Researcher: What is the target, and what does the binder start from? The target sequence is: MIFDTLKNGSIYLPVHPEFKHVFRFLSRKDLSKLALGRHEIGRNGTFAIVQEYLTKDESEGFIECHRKYIDVQYVSSGIEKSGITAKSACTEATKYDKEKDFQKLKGRTDFITLNPSVFAIFFPDDGHMPCITAGKRKSKVRKIVFKIPC
The starting nanobody, 124 residues long, is: QVQLQESGGGLVQAGGSLRLSCATSTHKISLLTLAWFRQAPGKEREFVAVLLPGSESTDYANSVKNRFTISRDNAKNTVYLQMNSLKPEDTAVYYCAADDISYYYRKRSSYDNWGQGTQVTVSS

Modelled complex:
Amino acid sequence: MIFDTLKNGSIYLPVHPEFKHVFRFLSRKDLSKLALGRHEIGRNGTFAIVQEYLTKDESEGFIECHRKYIDVQYVSSGIEKSGITAKSACTEATKYDKEKDFQKLKGRTDFITLNPSVFAIFFPDDGHMPCITAGKRKSKVRKIVFKIPC
Amino acid sequence: QVQLQESGGGLVQAGGSLRLSCATSTHKISLLTLAWFRQAPGKEREFVAVLLPGSESTDYANSVKNRFTISRDNAKNTVYLQMNSLKPEDTAVYYCAADDISYYYRKRSSYDNWGQGTQVTVSS
Repeated sequence: MIFDTLKNGSIYLPVHPEFKHVFRFLSRKDLSKLALGRHEIGRNGTFAIVQEYLTKDESEGFIECHRKYIDVQYVSSGIEKSGITAKSACTEATKYDKEKDFQKLKGRTDFITLNPSVFAIFFPDDGHMPCITAGKRKSKVRKIVFKIPC
Repeated sequence: QVQLQESGGGLVQAGGSLRLSCATSTHKISLLTLAWFRQAPGKEREFVAVLLPGSESTDYANSVKNRFTISRDNAKNTVYLQMNSLKPEDTAVYYCAADDISYYYRKRSSYDNWGQGTQVTVSS
């Protein structure tokens, strides 16, 4: 798992060939105007999903992991917290769903706060609990999730 | 697991309007990705509309944009599809769908929960 300021994004370019496309996309001046849903980036199956939602209580959350894709998560507006954990520290809550590239896990998490100054990268061995209310009040969040084939 | 039941289908003239309803078995529908799909005879089930959790953000198939509106009523645990300016090509069985996650919300395979469908027939 990587969690850093957006200004430090170039440090992680050597980690994966597709990360240059991700961080170039994040430098766009029109991020706030992108349509909801899927945007193709690069030529190797990397894409972005633009989402909007209201954050939820931790009691409504669940830990998830992926196998086909690395997630780069960037909150372009609003604030949320994300639970973080190692997949190896969790037990399976559901079977892996190949069509969704998705599995729920049971376990404990620590939390990181996502806002427009930072980003997080979740690899297949990382569990995360996204979309959690970070403060006293629910936040309307605009989030860009990059899916990088691995 | 969420149970879904559609209603409100029927026969309508071209240019007419119809509102579909989908009763859900959960009082937490605001936490779900809620969608409508449709299937014309001999065709694949296709995406119509989605309402994303929390923020009320929506997306529509191009063929129905500006004519159809998805909405929900949290107090009634019901999702709606308002269909205006109906065309004969809108004739299909309409299905309500729900899921916990919003990845790939245009894909049929992204949804674990489906209703039985309701027939909409638009005559010329």

Modeller: The target is a YhcH/YjgK/YiaL family protein from Lentisphaerota, and the sequence may be one domain of it. Treat every structure, contact and ranking here as computed from models, not measured at the bench. Numbering simply runs along each chain, so it won't match antibody schemes.

Researcher: What does the site on the target look like?

Modeller: Much of it is β-strand, with loops around it and Glu60 on a helix. Phe47, Ile49, Tyr53, Leu54, Phe62 and Phe102 offer greasy or aromatic surface. Lys56, Lys100, Lys104, Lys138 and Lys147 bring positive charge, while Glu52, Glu60, Glu64, Asp97 and Glu99 bring negative charge. The starting nanobody has no trustworthy modelled placement on the target, so it is the first baseline without a contact map.

Researcher: Take CDR3 first, with tyrosine 103 to isoleucine and tyrosine 111 to valine. Both edits swap an aromatic ring for a smaller greasy side chain.

Modeller: Neither tyrosine has a reliable contact to lose. The mutant ranks lower than the baseline, which stays as it is. It has no dependable pose either, so the contacts can't explain the drop.

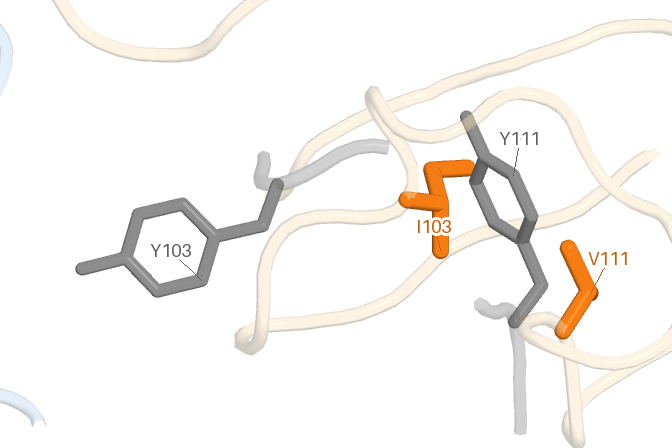
Tyrosine 103 to isoleucine and tyrosine 111 to valine, with old side chains gray, new ones orange and target residues blue; no target residue is close enough to be drawn. Dashes in these pictures mark polar contacts in a single prediction; some don't hold up in repeat predictions, and the text doesn't count them.

Researcher: Next, aspartate 59 to glutamate in CDR2, which keeps the charge, and aspartate 100 to threonine in CDR3, which removes it.

Modeller: Again, the old residues have no reliable contacts. Predicted affinity falls, and the starting design remains the baseline. With no dependable pose before or after, the loss can't be pinned on either edit.

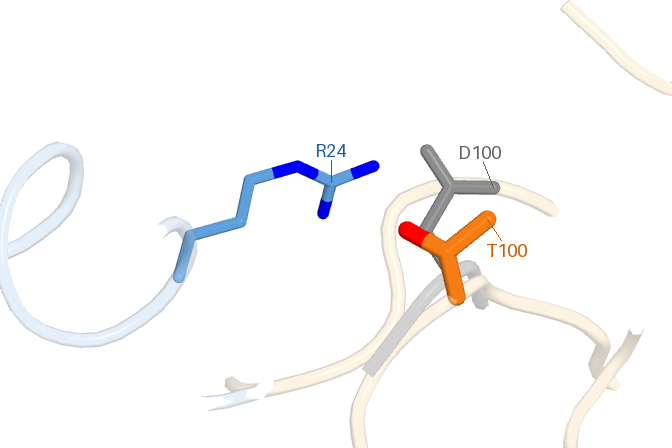
Aspartate 100 to threonine, with the old binder laid onto the new pose and target Arg24 drawn.

Researcher: What about serine 110 to alanine with tyrosine 111 to lysine, both in CDR3?

Modeller: Neither position has an established partner in the baseline. The mutant scores below it and is set aside. Its pose is also unreliable, so the models give no contact-based reason.

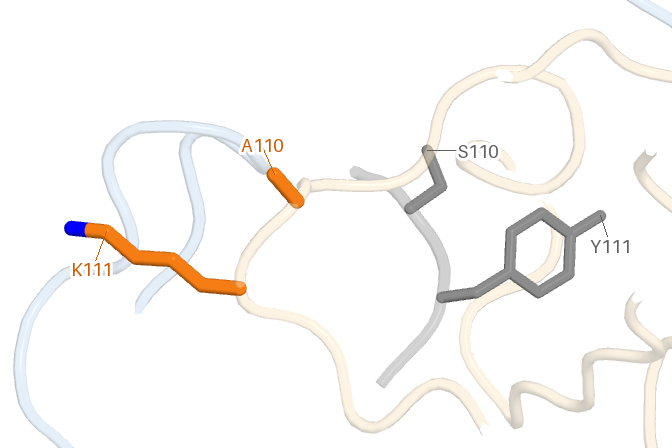
Serine 110 to alanine and tyrosine 111 to lysine, with the old binder laid onto the new pose; no target residue is close enough to be drawn.

Researcher: Now serine 30 to arginine in CDR1, plus tyrosine 103 to glutamine in CDR3. One adds a positive charge, and the other trades a ring for an amide.

Modeller: The old residues still have no reliable contacts. Predicted binding is improved, and this mutant becomes the baseline, now with a usable pose. Arg30 forms a salt bridge with target Glu60, though it also sits near the like-charged Lys138. Gln103 lies against Ile49 and hydrogen-bonds to Lys147. Opposite charges plausibly help at Arg30, but the edits came together, so neither earns the credit alone.

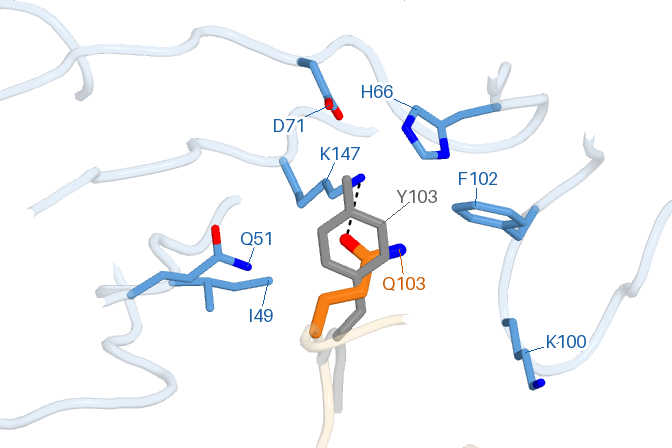
Tyrosine 103 to glutamine, beside target Ile49, Gln51, His66, Asp71, Lys100, Phe102 and Lys147.

Researcher: On that baseline, try glycine 54 to leucine in CDR2 and aspartate 100 to glutamine in CDR3.

Modeller: Gly54 only grazes target Leu54, whereas Asp100 rests on Phe62 and forms a salt bridge with Lys104. The mutant ranks far lower, and the baseline holds. The reliable pose is gone. A likely contributor is the lost negative charge opposite Lys104, since glutamine is neutral, but the leucine's share is unknown.

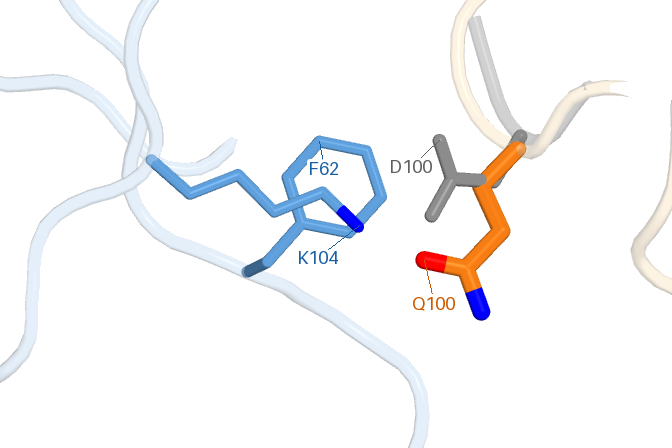
Aspartate 100 to glutamine, with the variant laid onto the earlier design's pose near target Phe62 and Lys104.

Researcher: Suppose aspartate 100 becomes tyrosine and isoleucine 101 becomes aspartate, so the acid moves one place along CDR3?

Modeller: Asp100 has the contacts just described, and Ile101 sits against target Phe102. Predicted affinity falls sharply, and the edits are dropped. No dependable contacts remain. Moving the charge probably doesn't replace the Asp100–Lys104 pairing, and it also puts a charged group where a greasy one met Phe102.

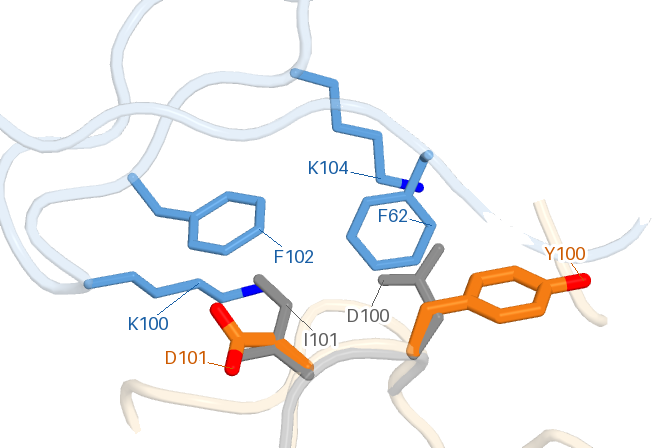
Aspartate 100 to tyrosine and isoleucine 101 to aspartate, with the variant laid onto the earlier design's pose near target Phe62, Lys100, Phe102 and Lys104.

Researcher: And serine 55 to arginine in CDR2, with tyrosine 111 to aspartate in CDR3?

Modeller: In the baseline, Ser55 touches target Tyr53, and Tyr111 makes only slight contact with Lys100. The mutant scores far below, so the baseline is unchanged. Its pose can't be trusted. Arginine may be too bulky for the small space serine fills, though the pair doesn't show which edit does the damage.

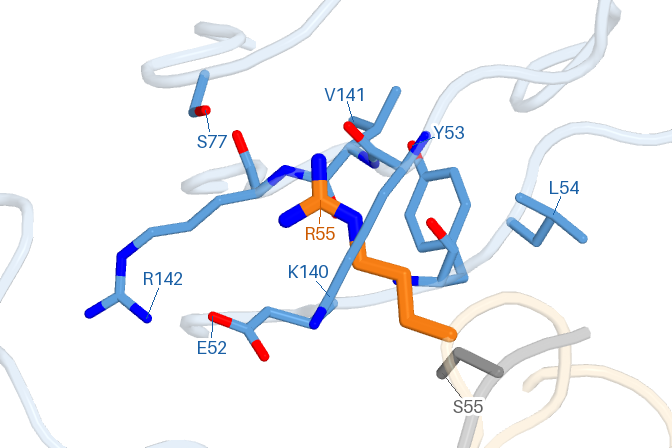
Serine 55 to arginine, with the variant laid onto the earlier design's pose near target Glu52, Tyr53, Leu54, Ser77, Lys140, Val141 and Arg142.

Researcher: Here is a triple: threonine 33 to serine in CDR1, glycine 54 to leucine in CDR2 and serine 109 to alanine in CDR3. The leucine has been tried before, in different company.

Modeller: Thr33 has no steady target contact, Gly54 still grazes target Leu54, and Ser109 lies against Glu99. Predicted binding is greatly improved, and all three edits carry forward. The binder's Leu54 now covers Tyr53 and Lys56, and its backbone hydrogen-bonds to the backbone of target Leu54. Ala109 keeps the Glu99 contact, while Ser33 still touches nothing steadily. Added greasy surface at position 54 is the likeliest help, but the triple doesn't isolate it.

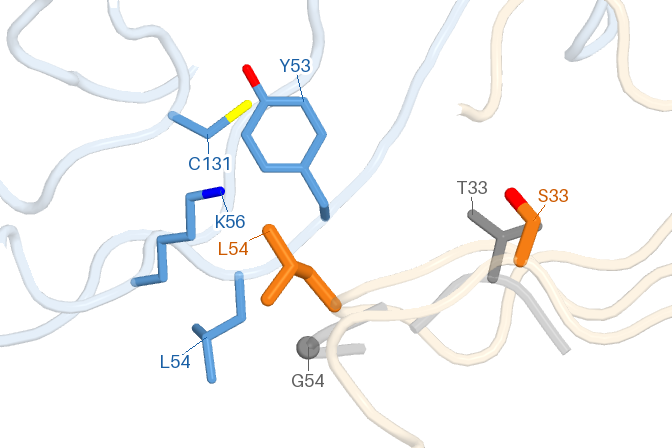
Glycine 54 to leucine and threonine 33 to serine, with target Tyr53, Leu54, Lys56 and Cys131.

Researcher: From the new baseline, consider serine 55 to phenylalanine, aspartate 99 to tyrosine and tyrosine 104 to isoleucine.

Modeller: Ser55 touches Tyr53, Asp99 forms a salt bridge with Lys100, and Tyr104 lies against Phe47 and Lys100. The mutant ranks far lower and is discarded. No reliable pose survives. Losing the negative charge that faces Lys100 is one plausible cause, but three contact residues changed at once.

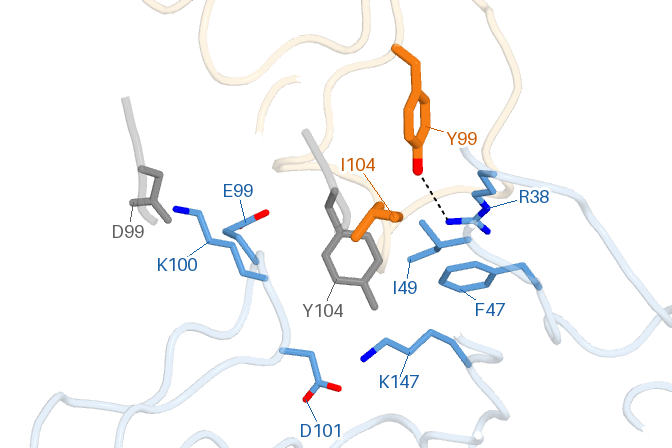
Tyrosine 104 to isoleucine and aspartate 99 to tyrosine, with target Arg38, Phe47, Ile49, Glu99, Lys100, Asp101 and Lys147.

Researcher: What if isoleucine 101 becomes serine and glutamine 103 becomes tyrosine? The second edit restores the starting residue.

Modeller: Ile101 touches Lys100 and Phe102, while Gln103 lies against Ile49 and hydrogen-bonds to Lys147. The mutant ranks higher, so it is the new baseline. Ser101 keeps only the Phe102 contact. Tyr103 reaches Ile49, His66, Phe102 and Lys147, and hydrogen-bonds to Glu64. The larger aromatic side chain, with its hydroxyl, probably suits this mixed patch, although the serine came with it.

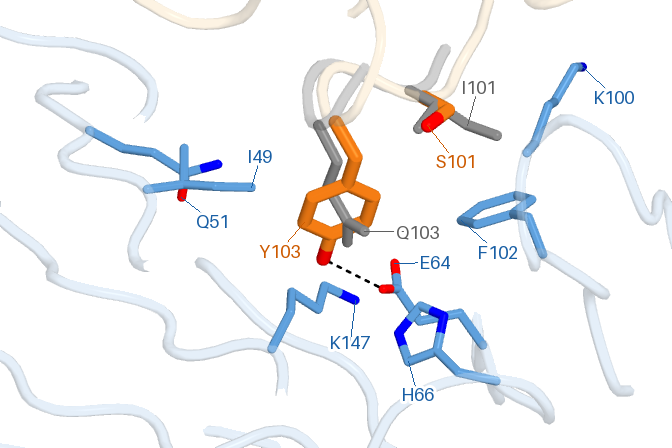
Glutamine 103 to tyrosine and isoleucine 101 to serine, with target Ile49, Gln51, Glu64, His66, Lys100, Phe102 and Lys147.

Researcher: Now lysine 107 to tyrosine and alanine 109 to glutamate, both in CDR3.

Modeller: Both old residues are near target Glu99: Lys107 only lightly, Ala109 more closely. Predicted affinity falls steeply, and the baseline stays. The pose is no longer reliable. Placing a glutamate by Glu99 likely causes repulsion, just as a nearby lysine is removed, but the two effects aren't separated.

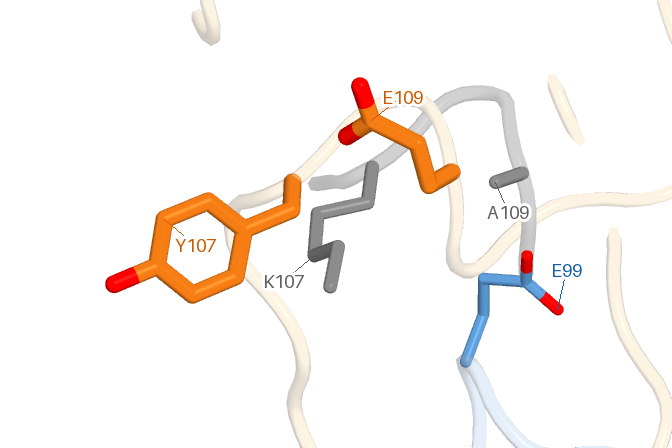
Alanine 109 to glutamate and lysine 107 to tyrosine, with target Glu99.

Researcher: How about serine 55 to aspartate in CDR2 with aspartate 100 to glycine in CDR3?

Modeller: Ser55 still touches Tyr53, and Asp100 holds its salt bridge to Lys104 while lying against Phe62. The mutant scores far below the baseline and goes no further. It has no dependable contacts. Glycine has no side chain to pair with Lys104, which probably hurts, but the change at Ser55 may matter too.

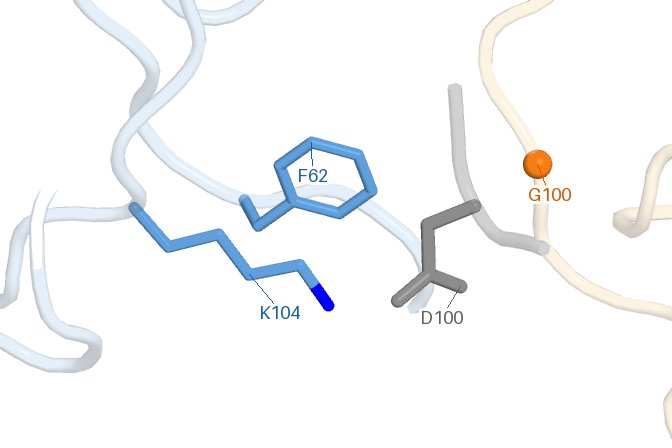
Aspartate 100 to glycine, with the variant laid onto the earlier design's pose near target Phe62 and Lys104.

Researcher: Then aspartate 99 to threonine, and tyrosine 103 to phenylalanine, which removes just a hydroxyl.

Modeller: Asp99 has its salt bridge with Lys100, and Tyr103 has its broad contacts plus the Glu64 hydrogen bond. Predicted binding is reduced, so neither edit is kept. This time the pose holds. Thr99 makes only light contact with Lys100. Phe103 keeps Ile49 and Lys147 and gains Val145, but loses His66, Phe102 and the hydrogen bond. Asp100 now pairs with Lys100 as well. The lost polar interactions likely outweigh the gains, with the two edits' shares unknown.

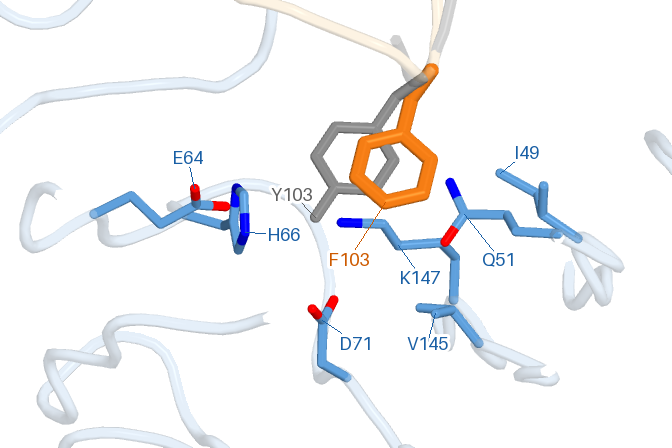
Tyrosine 103 to phenylalanine, with target Ile49, Gln51, Glu64, His66, Asp71, Val145 and Lys147.

Researcher: Consider two charge-preserving edits: aspartate 100 to glutamate and lysine 107 to arginine.

Modeller: Asp100 pairs with Lys104, and Lys107 lightly touches Glu99. Predicted binding is essentially unchanged, and the baseline is retained. Glu100 keeps the Phe62 contact and the Lys104 salt bridge. Arg107 gains a salt bridge with Glu99 and a hydrogen bond to its backbone, yet the ranking doesn't rise. The contacts don't say why.

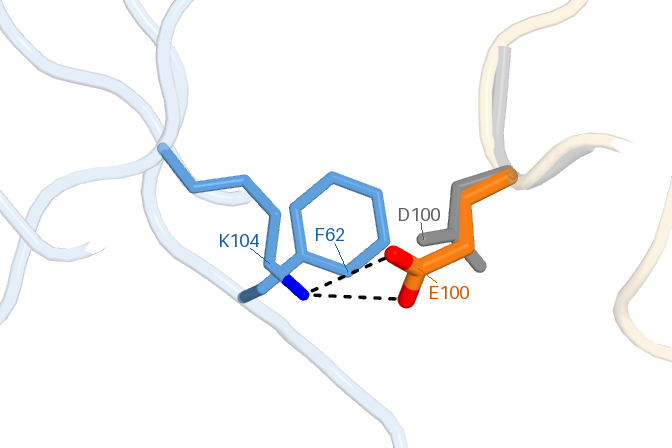
Aspartate 100 to glutamate, with target Phe62 and Lys104.

Researcher: And leucine 54 to asparagine in CDR2, paired with aspartate 100 to threonine in CDR3?

Modeller: The binder's Leu54 covers Tyr53 and Lys56, and Asp100 pairs with Lys104. The mutant ranks far lower, leaving the baseline in place. Asn54 keeps the backbone hydrogen bond to target Leu54 and touches that residue, but loses Tyr53 and Lys56. Thr100 keeps Phe62 without the salt bridge. Ser55 and Ser57 gain hydrogen bonds to the backbone of Glu52, evidently too little to compensate. Lost greasy contact and lost charge pairing both fit the result.

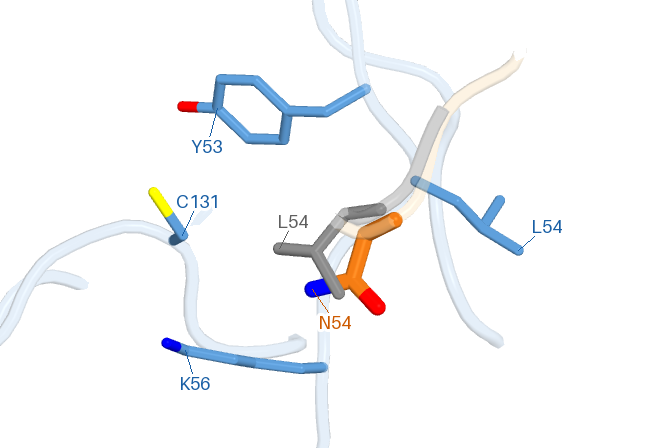
Leucine 54 to asparagine, with target Tyr53, Leu54, Lys56 and Cys131.

Researcher: Would larger aromatics do, with leucine 31 to tryptophan in CDR1 and leucine 54 to tyrosine in CDR2?

Modeller: Leu31 lies against Lys56 and Glu60, next to the area Leu54 covers. Predicted affinity drops heavily, and both leucines stay. The mutant has no reliable pose. The added bulk may not fit, but that is tentative, and either edit could be responsible.

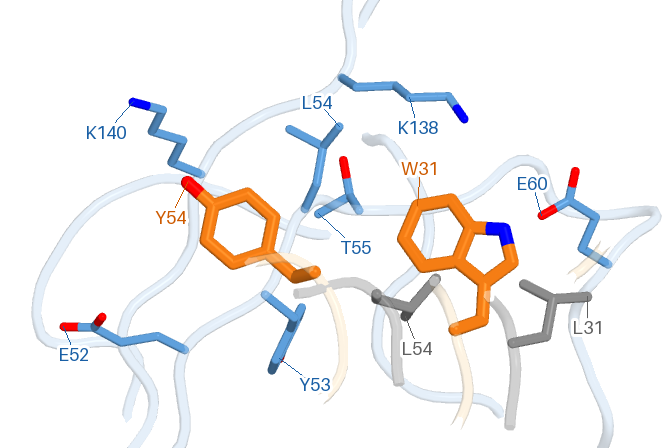
Leucine 54 to tyrosine and leucine 31 to tryptophan, with target Glu52, Tyr53, Leu54, Thr55, Glu60, Lys138 and Lys140.

Researcher: Consider leucine 31 to alanine, tyrosine 104 to histidine and serine 110 to valine.

Modeller: Leu31 touches Lys56 and Glu60, Tyr104 touches Phe47 and Lys100, and Ser110 only grazes Lys100. The mutant scores far below the baseline, which stands. Its pose is unreliable. Alanine and histidine are smaller than the residues they replace, so lost contact surface is a plausible reason, though no single edit can be blamed.

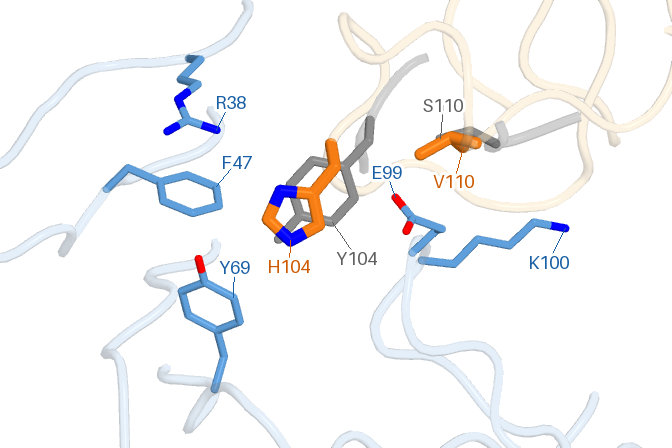
Tyrosine 104 to histidine and serine 110 to valine, with target Arg38, Phe47, Tyr69, Glu99 and Lys100.

Researcher: Which design is best overall, and how does it differ from the start?

Modeller: It is the mutant that brought in Ser101 and Tyr103. It ranks far above the start, with a confident predicted interface. It differs by Arg30, Ser33, Leu54, Ser101 and Ala109; position 103 is back to its original tyrosine. The final sequence is: QVQLQESGGGLVQAGGSLRLSCATSTHKIRLLSLAWFRQAPGKEREFVAVLLPLSESTDYANSVKNRFTISRDNAKNTVYLQMNSLKPEDTAVYYCAADDSSYYYRKRASYDNWGQGTQVTVSS

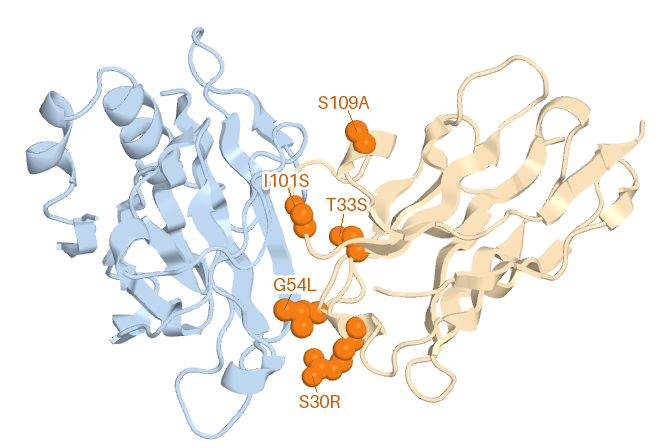
The whole final complex, target pale blue and binder pale orange, with side chains that differ from the start as orange spheres.

Researcher: So what does this target want from a binder?

Modeller: The predictions favor acids in CDR3 facing the target's lysines. Asp100 is the clearest case: every neutral replacement ranks lower, always alongside another edit, while glutamate holds level. Asp99, facing Lys100, looks similar on less evidence. Asp112 also pairs with Lys100, despite sitting near Asp97, but was never varied.

Researcher: And the greasy and aromatic positions?

Modeller: They favor leucine at 31 and 54, over Lys56 and its neighbors, and tyrosine at 103 and 104. Tyr103 suits a patch that is both greasy and polar. Small residues seem to fit at 55, beside Tyr53, and at 109, beside Glu99. Arg30 offers a positive charge to Glu60.

Researcher: What should a designer avoid?

Modeller: Avoid neutralizing Asp100, putting an acid at 109 near Glu99, or enlarging Ser55. Be wary of changing either leucine or Tyr104. Most of these lessons come from combined edits, so they are leads for single-edit tests, and whether any design truly binds remains unknown.